Improving a minibinder against a G domain-containing protein

The target is a G domain-containing protein from Porphyromonas, and the chain shown may be only one domain of it.

Target sequence: MEKKEKKVIIGLWGPGGKGKSTTLNLLIELLGGTRRKGDQRVRLTYREKKIAITTYGDDKWQLQRNVDFFNEESCDIYVTATRTSGGSVVELEKFEKKIGAEIIWISKSSSTSYQELINERQAETIKDVLDSVIDEWE

Starting binder, a minibinder of 74 residues: MSKKEKKEKEKKELIKELEEKLDEKFEIVEKYGGSSNVVFSVGDKIISPSMSASQLKNLIDIRFLKSLLEALEQ

Here is the predicted structure of the unmutated complex.
Amino acid sequence: MEKKEKKVIIGLWGPGGKGKSTTLNLLIELLGGTRRKGDQRVRLTYREKKIAITTYGDDKWQLQRNVDFFNEESCDIYVTATRTSGGSVVELEKFEKKIGAEIIWISKSSSTSYQELINERQAETIKDVLDSVIDEWE
Amino acid sequence: MSKKEKKEKEKKELIKELEEKLDEKFEIVEKYGGSSNVVFSVGDKIISPSMSASQLKNLIDIRFLKSLLEALEQ
Repeated sequence: MEKKEKKVIIGLWGPGGKGKSTTLNLLIELLGGTRRKGDQRVRLTYREKKIAITTYGDDKWQLQRNVDFFNEESCDIYVTATRTSGGSVVELEKFEKKIGAEIIWISKSSSTSYQELINERQAETIKDVLDSVIDEWE
Repeated sequence: MSKKEKKEKEKKELIKELEEKLDEKFEIVEKYGGSSNVVFSVGDKIISPSMSASQLKNLIDIRFLKSLLEALEQ
């Protein structure tokens, strides 16, 4: 029997302008992709898993575009930003139900004085979560 | 106050805030997570496969807070 598909969604949720896009761009770089100053949607391979990452997350419309991107090509892991509540969260929850995956929620941290360090360490923490998920699947 | 002294004060205040948040997370984990196993895990950063979604979120937060504190204390 072929392996059963296992899928995970990671949602980095928080208020606008608190470093979500920067954090997810740093994560992309940690996984071997190319970091951008602005928002992006990418697919990459990491430890033989296909991972889709979207850094947009400010409203319902951005999440709809993110979900369109996720639907273009089946992946093992999907990562996106959202707001703390509202249409962006609802759209990700619809995707979760459609594909039968579970969302792992991570709250964005921010600080006026140490935002760069926070973004770097939070990106590393998300990578640790990805590694733990992949380790459990092996 | 010098620029150096102001930055050092801001760092100490952030460390204190993070330590308080970490303590709060430990209390939540102890209260709802079956206590003794979770308490032992915190010292070793062990993730248990039997965790609820809420417990997993709390342990991810703890890992981040510890990582940030380590960086600030260098």

Every structure and every binding effect described here is computed from models, not measured in a laboratory, so each should be read as a prediction.

Binding affinity following I47V, L56K and K57S is predicted to turn out higher. Binder position 47 lies in the loop between the two helices, and 56 and 57 lie in helix 2. I47 only grazes the target's S132, whereas V47 rests against S132 and V133 and its backbone hydrogen-bonds to S132. L56 sits against the target's I104; K56 instead forms a salt bridge with E102. K57 hydrogen-bonds to S107, while the side chain of S57 bonds to the backbone of W105. The unedited I46 also gains contact with V129. The new pairing of opposite charges at E102 probably helps, though the three edits arrive together and can't be ranked. All three carry forward, and this candidate becomes the current lead.

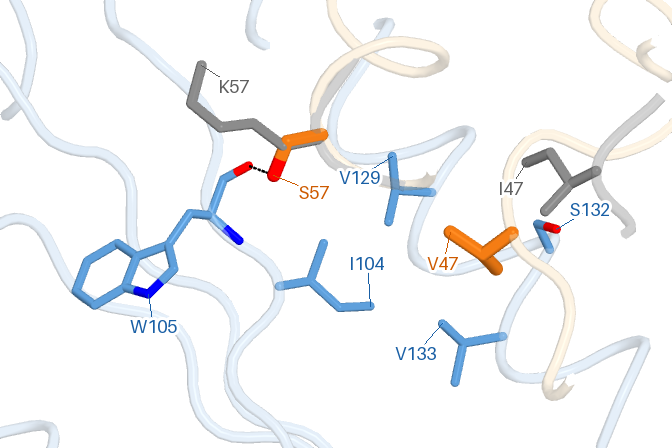
Binder edits I47V and K57S near target residues I104, W105, V129, S132 and V133, with the old side chains gray, the new ones orange and the target's residues blue; the old binder is laid onto the new pose. The close-ups each come from a single predicted structure, whose polar contacts are dashed; the text follows the consensus of the predictions, so the two can differ.

Against the current lead, S57F, D61N and R63L together likely lose on binding. All three positions are in helix 2. F57 gives up the bond to the backbone of W105 and lies against the target's W13, W105 and S107 instead. D61 has only a marginal contact with S107, and N61 has none that lasts. R63 forms a salt bridge with the target's D128, but L63 does no more than brush T125. K56, though unedited, no longer packs against E102. A likely reason for the predicted drop is that uncharged leucine cannot replace arginine's charge pairing with D128. The lead stays as it was, with S57, D61 and R63.

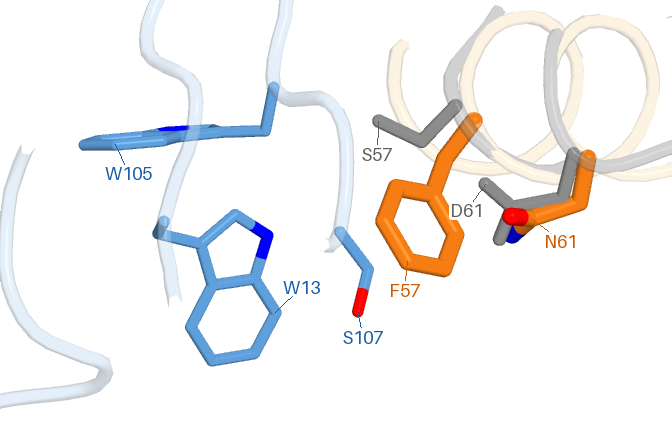
Binder edits S57F and D61N near target residues W13, W105 and S107.

Consider E10M, I46G and F64Q, which are predicted to worsen binding greatly. In the lead, E10 in helix 1 lightly touches the target's S113. I46, in the loop, packs against D128 and V129, and its backbone hydrogen-bonds to S132. F64, in helix 2, covers a broad patch made of S109, I118, R121, Q122 and T125. With the edits in place, the model no longer settles on a trustworthy arrangement, so there are no new contacts to interpret. Replacing bulky, greasy side chains with glycine and polar glutamine may have cost too much packing, but the edits are not separated. None is kept.

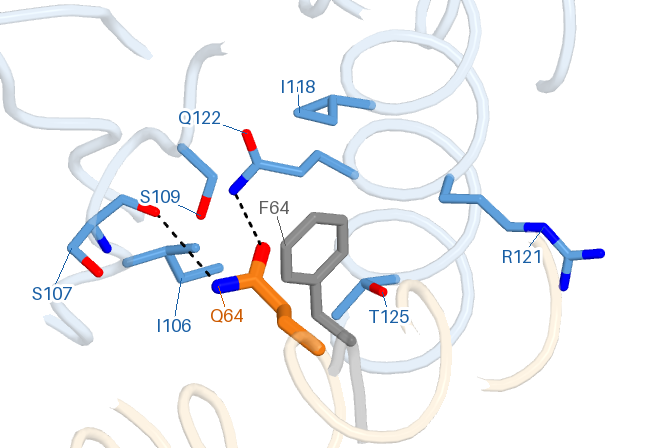
Binder edit F64Q near target residues I106, S107, S109, I118, R121, Q122 and T125.

Summary for E10H, K11V and I60Y: a large predicted setback. The first two positions are in helix 1, where E10 makes its light contact with S113 and K11 lies along the target's Y114. I60, in helix 2, packs against I106 and V129. The edited complex cannot be placed with confidence, so what H10, V11 and Y60 would touch is unknown. Tyrosine is larger than isoleucine and carries a polar hydroxyl, which may suit the greasy I106 and V129 site poorly; the other two edits could matter as well. The lead keeps E10, K11 and I60.

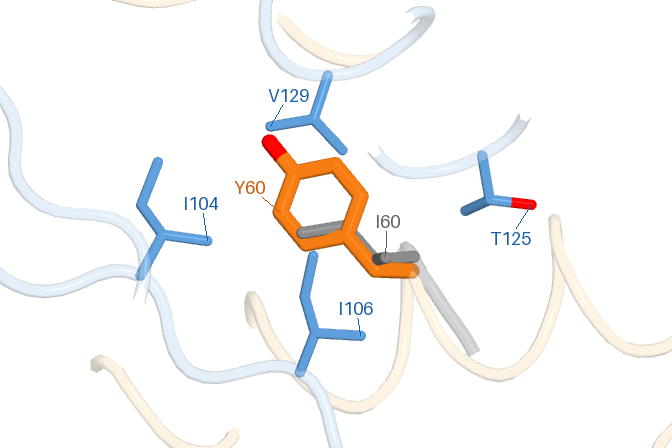
Binder edit I60Y near target residues I104, I106, T125 and V129.

With S67A, L68I and L72A, binding is predicted to come out far weaker than for the current lead. These helix 2 residues all face the target's helices. S67 hydrogen-bonds to R121 through both its backbone and its side chain, L68 packs against L117 and I118, and L72 packs against Y114 and L117. The model offers no dependable position for the edited binder. Alanine has neither serine's hydroxyl nor leucine's bulk, so lost bonding and lost packing are both plausible causes. The lead is unchanged.

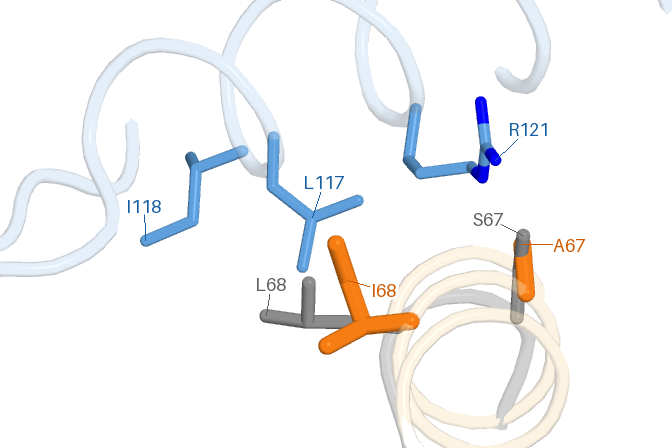
Binder edits L68I and S67A near target residues L117, I118 and R121.

Binding affinity following K56E, F64I and L72F is predicted to turn out much lower. All three are in helix 2. In the lead, K56 pairs with the target's E102, F64 covers the patch around I118, R121 and T125, and L72 packs against Y114 and L117. No reliable pose emerges for the edited version. The simplest suspicion falls on E56, which would set a negative charge near the negative E102, though the changes in greasy shape at 64 and 72 cannot be excluded. K56, F64 and L72 remain in the lead.

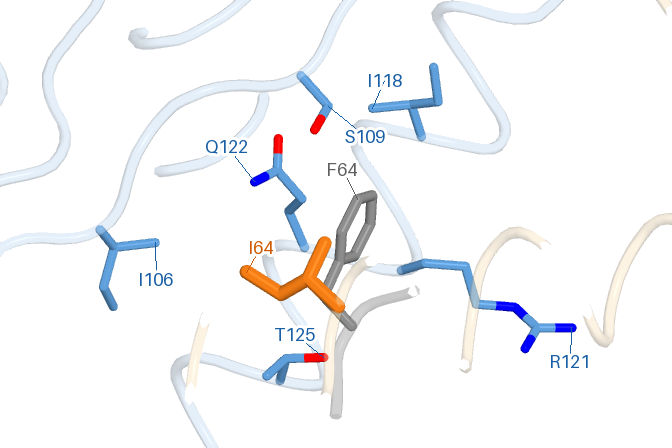
Binder edit F64I near target residues I106, S109, I118, R121, Q122 and T125.

Against the current lead, K11R, E24K and S36T together likely tie on binding. R11, in helix 1, packs against the target's Y114 just as K11 does. Position 24, further along helix 1, and position 36, in the loop, have no steady contact with the target either before or after. The unedited E10 gains some packing against S113. Arginine and lysine are both long and positively charged, which fits the near-even prediction. With no clear gain, the lead keeps K11, E24 and S36.

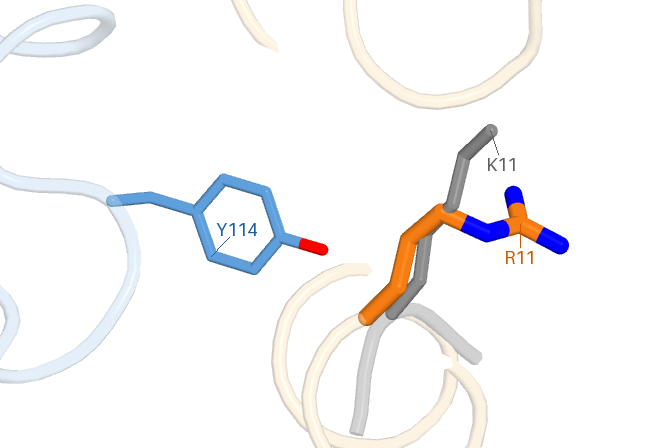
Binder edit K11R near target residue Y114.

Consider K56N, S67L and L68F, which are predicted to worsen binding greatly. In helix 2 of the lead, K56 holds its salt bridge to E102, S67 hydrogen-bonds to R121, and L68 packs against L117 and I118. The modelled complex is too uncertain to show what the replacements do. Neutral asparagine cannot form a salt bridge with E102, and leucine's side chain cannot hydrogen-bond to R121, so lost polar contacts are a reasonable guess. The lead stands.

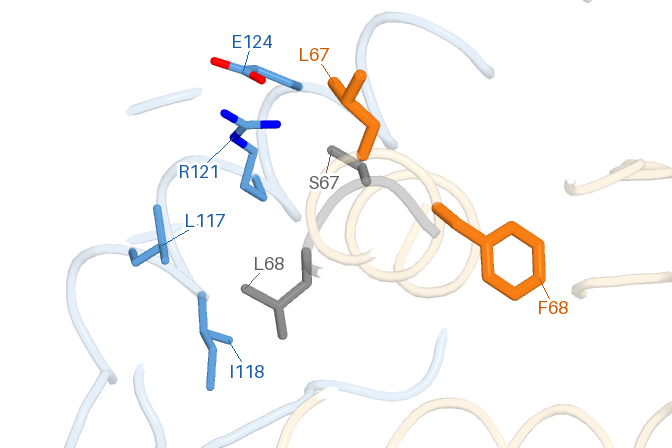
Binder edits L68F and S67L near target residues L117, I118, R121 and E124, with the variant laid onto the earlier design's pose.

Summary for L14Q, V47H and L68I: a predicted setback. In helix 1, Q14 still packs against the target's Y114 and adds a hydrogen bond to S111. In the loop, H47 keeps V47's contacts with S132 and V133, including the backbone bond to S132, and also reaches E136. In helix 2, I68 keeps L117 and I118 and adds R121. On paper nothing is lost and several contacts are gained, so the contacts do not explain the weaker prediction. The lead retains L14, V47 and L68.

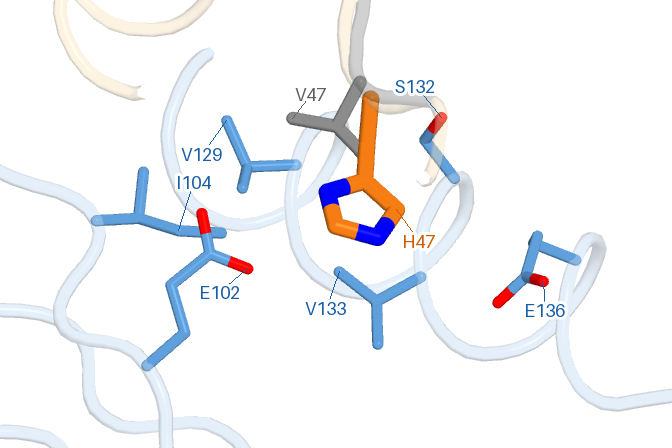
Binder edit V47H near target residues E102, I104, V129, S132, V133 and E136.

With V47N, S67K and A71E, binding is predicted to come out weaker than for the current lead. N47, in the loop, loses the backbone bond and the packing at S132, keeps V133 and gains E136. In helix 2, K67 exchanges its hydrogen bonds with R121 for a salt bridge to D128, and E71 exchanges packing on L117 for a salt bridge to R121. Elsewhere, E10 gains S113 and L14 gains S111, while F64 loses T125 and L72 loses L117. The new charge pairs perhaps do not repay the greasy contact lost around L117. No edit is carried forward.

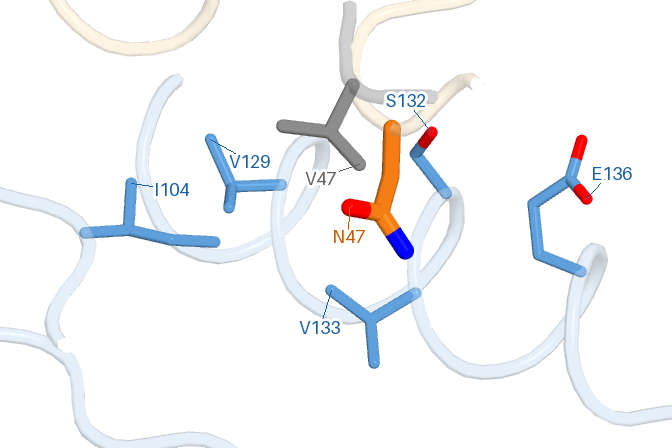
Binder edit V47N near target residues I104, V129, S132, V133 and E136.

Binding affinity following V47H, K56M and I60N is predicted to turn out much lower. Here H47 has no steady contact with the target, unlike the same residue in the earlier candidate that carried it. M56 packs against I104 but leaves E102 unpaired. N60 still packs against I106 and V129 and adds a hydrogen bond to T125. A53 gains contact with E102 and I104, while I46 loses its backbone bond to S132. Methionine has no charge to offer E102, which may account for part of the drop, alongside the weakened loop. The lead keeps V47, K56 and I60.

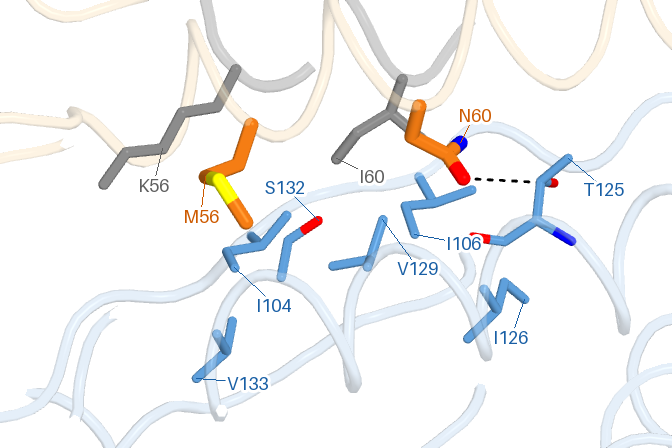
Binder edits I60N and K56M near target residues I104, I106, T125, I126, V129, S132 and V133.

Against the current lead, K45E, R63M and L72I together likely lose on binding by a wide margin. K45, in the loop, forms a salt bridge with the target's E136; E45 has no steady contact. In helix 2, M63 still packs against D128 but without the salt bridge, and I72 keeps Y114 but loses L117. A71 gains R121, yet K11 loses Y114, and I46 loses both V129 and its backbone bond to S132. Losing two positive charges that face negative target residues is a likely contributor. The lead is left alone.

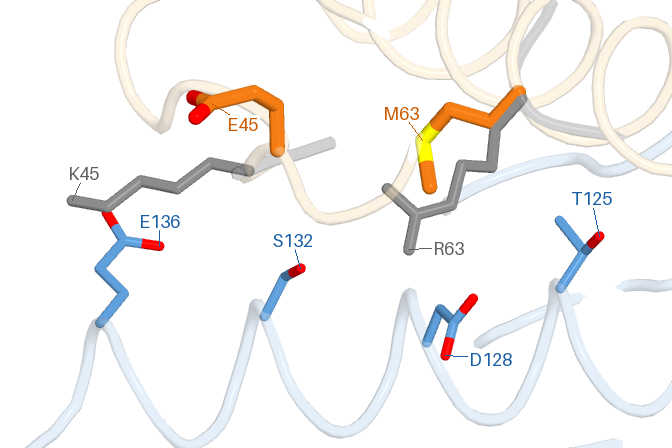
Binder edits R63M and K45E near target residues T125, D128, S132 and E136.

Consider K45R, A53G and L68E, which are predicted to worsen binding greatly. K45 pairs with E136 from the loop, A53 at helix 2 barely reaches E102, and L68 packs against L117 and I118. The edited complex has no pose worth trusting. K45R keeps the positive charge, so the more natural suspect is E68, which would place a charge against two greasy target residues. That remains unproven, since the edits were not tried apart. All three are dropped.

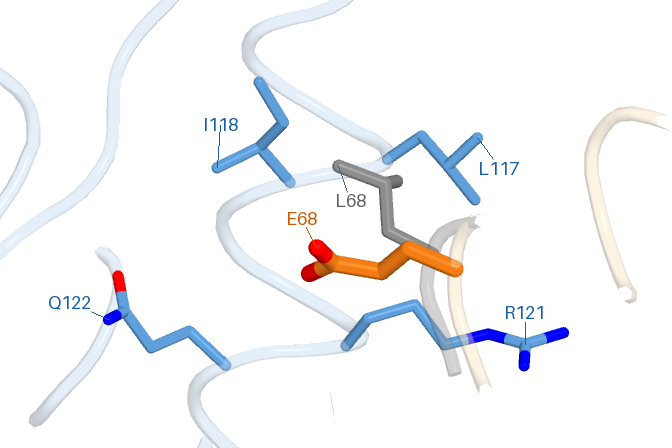
Binder edit L68E near target residues L117, I118, R121 and Q122, with the variant laid onto the earlier design's pose.

Summary for L14V, F64W and L68E: a large predicted setback. L14, in helix 1, packs against Y114; F64 and L68, in helix 2, cover neighboring parts of the target's helices. Once again the model cannot commit to an arrangement. Tryptophan is aromatic like phenylalanine but larger, valine is smaller than leucine, and glutamate is charged; of these, the charge beside L117 and I118 seems the most likely trouble. The lead keeps L14, F64 and L68.

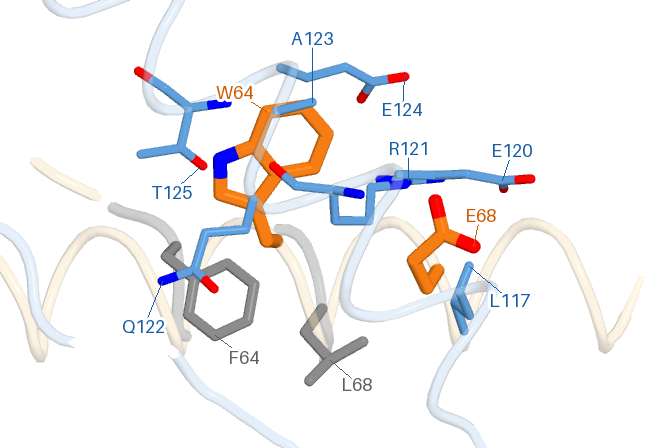
Binder edits F64W and L68E near target residues L117, E120, R121, Q122, A123, E124 and T125, with the variant laid onto the earlier design's pose.

With K7L, L14G and L72V, binding is predicted to come out far weaker than for the current lead. K7 and L14 are in helix 1, where K7 grazes the target's Y114 and L14 packs against it. L72, in helix 2, packs against Y114 and L117. The new contacts can't be read, because the binder's placement is unreliable. Glycine has no side chain and valine is smaller than leucine, so reduced greasy cover over Y114 is a fair inference. The lead does not change.

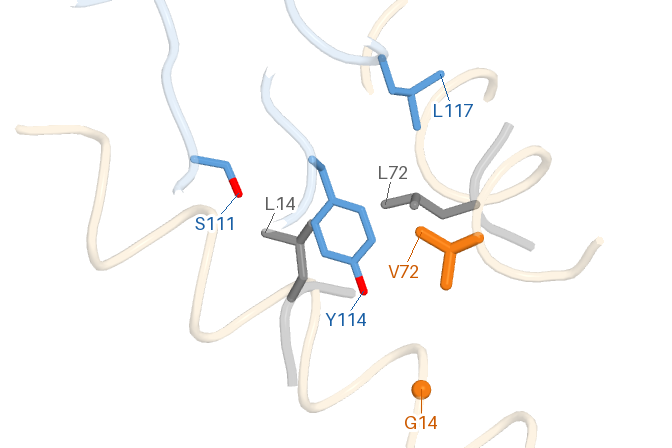
Binder edits L72V and L14G near target residues S111, Y114 and L117.

Binding affinity following I46L, S48T and P49S is predicted to turn out higher. All three sit in the loop. L46 keeps everything I46 does: packing against D128 and V129, and the backbone bond to S132. T48 adds a faint touch on E136. P49 merely packs against E136, whereas S49 hydrogen-bonds to it through both backbone and side chain. V47 loses its packing on S132 and V133. Serine's hydroxyl can hydrogen-bond where proline's side chain cannot, which may explain the gain, though the edits come as a set. All three are carried forward.

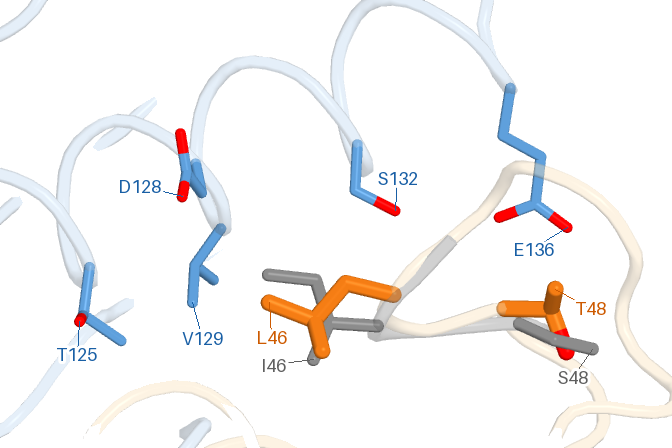
Binder edits I46L and S48T near target residues T125, D128, V129, S132 and E136.

This candidate is the overall best, predicted to bind better than the starting binder, from which it differs by I46L, I47V, S48T, P49S, L56K and K57S.

Final binder: MSKKEKKEKEKKELIKELEEKLDEKFEIVEKYGGSSNVVFSVGDKLVTSSMSASQKSNLIDIRFLKSLLEALEQ

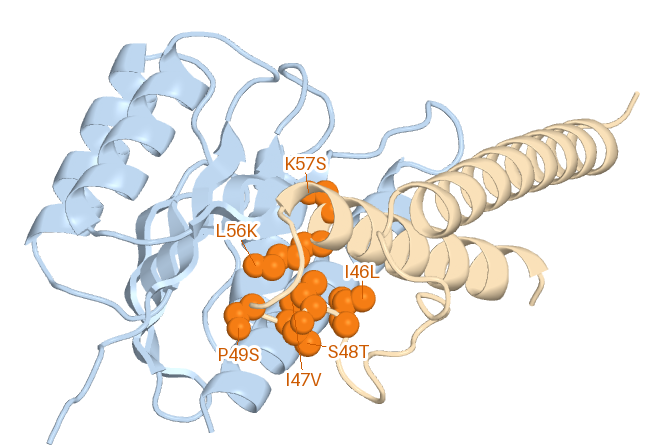
The whole final complex, with the target pale blue, the binder pale orange and the side chains that differ from the start shown as orange spheres.

What this target wants, as far as the predictions go, is a greasy strip on the binder framed by well-placed polar and charged groups. In helix 2, F64, L68 and L72 cover the target's S109, Y114, L117, I118, R121, Q122 and T125, and I60 covers I106 and V129. Every replacement tried at these four positions came in a losing set, including close relatives such as isoleucine at 68 and 72, so the predictions favor keeping them as they are. L14 extends the cover over Y114, and its substitutes fared no better. Since edits were always grouped, how much each position matters alone remains open.

Around that strip, the predictions favor positive charge facing the target's acids: K56 toward E102 and R63 toward D128. Neutral or negative replacements there appeared only in weaker candidates. K45 toward E136 fits the same pattern, although even K45R fell in a poor set. K11 seems to tolerate arginine. Small S57 suits the backbone of W105 better than phenylalanine appears to, and S67 is best left to bond with R121. In the loop, a greasy residue at 46, valine at 47 and serine at 49 are favored, while glycine at 46 and histidine or asparagine at 47 came with losses. Above all, avoid putting charge against L117 and I118, and don't count on extra contacts alone: one candidate gained several and was still predicted to bind less well.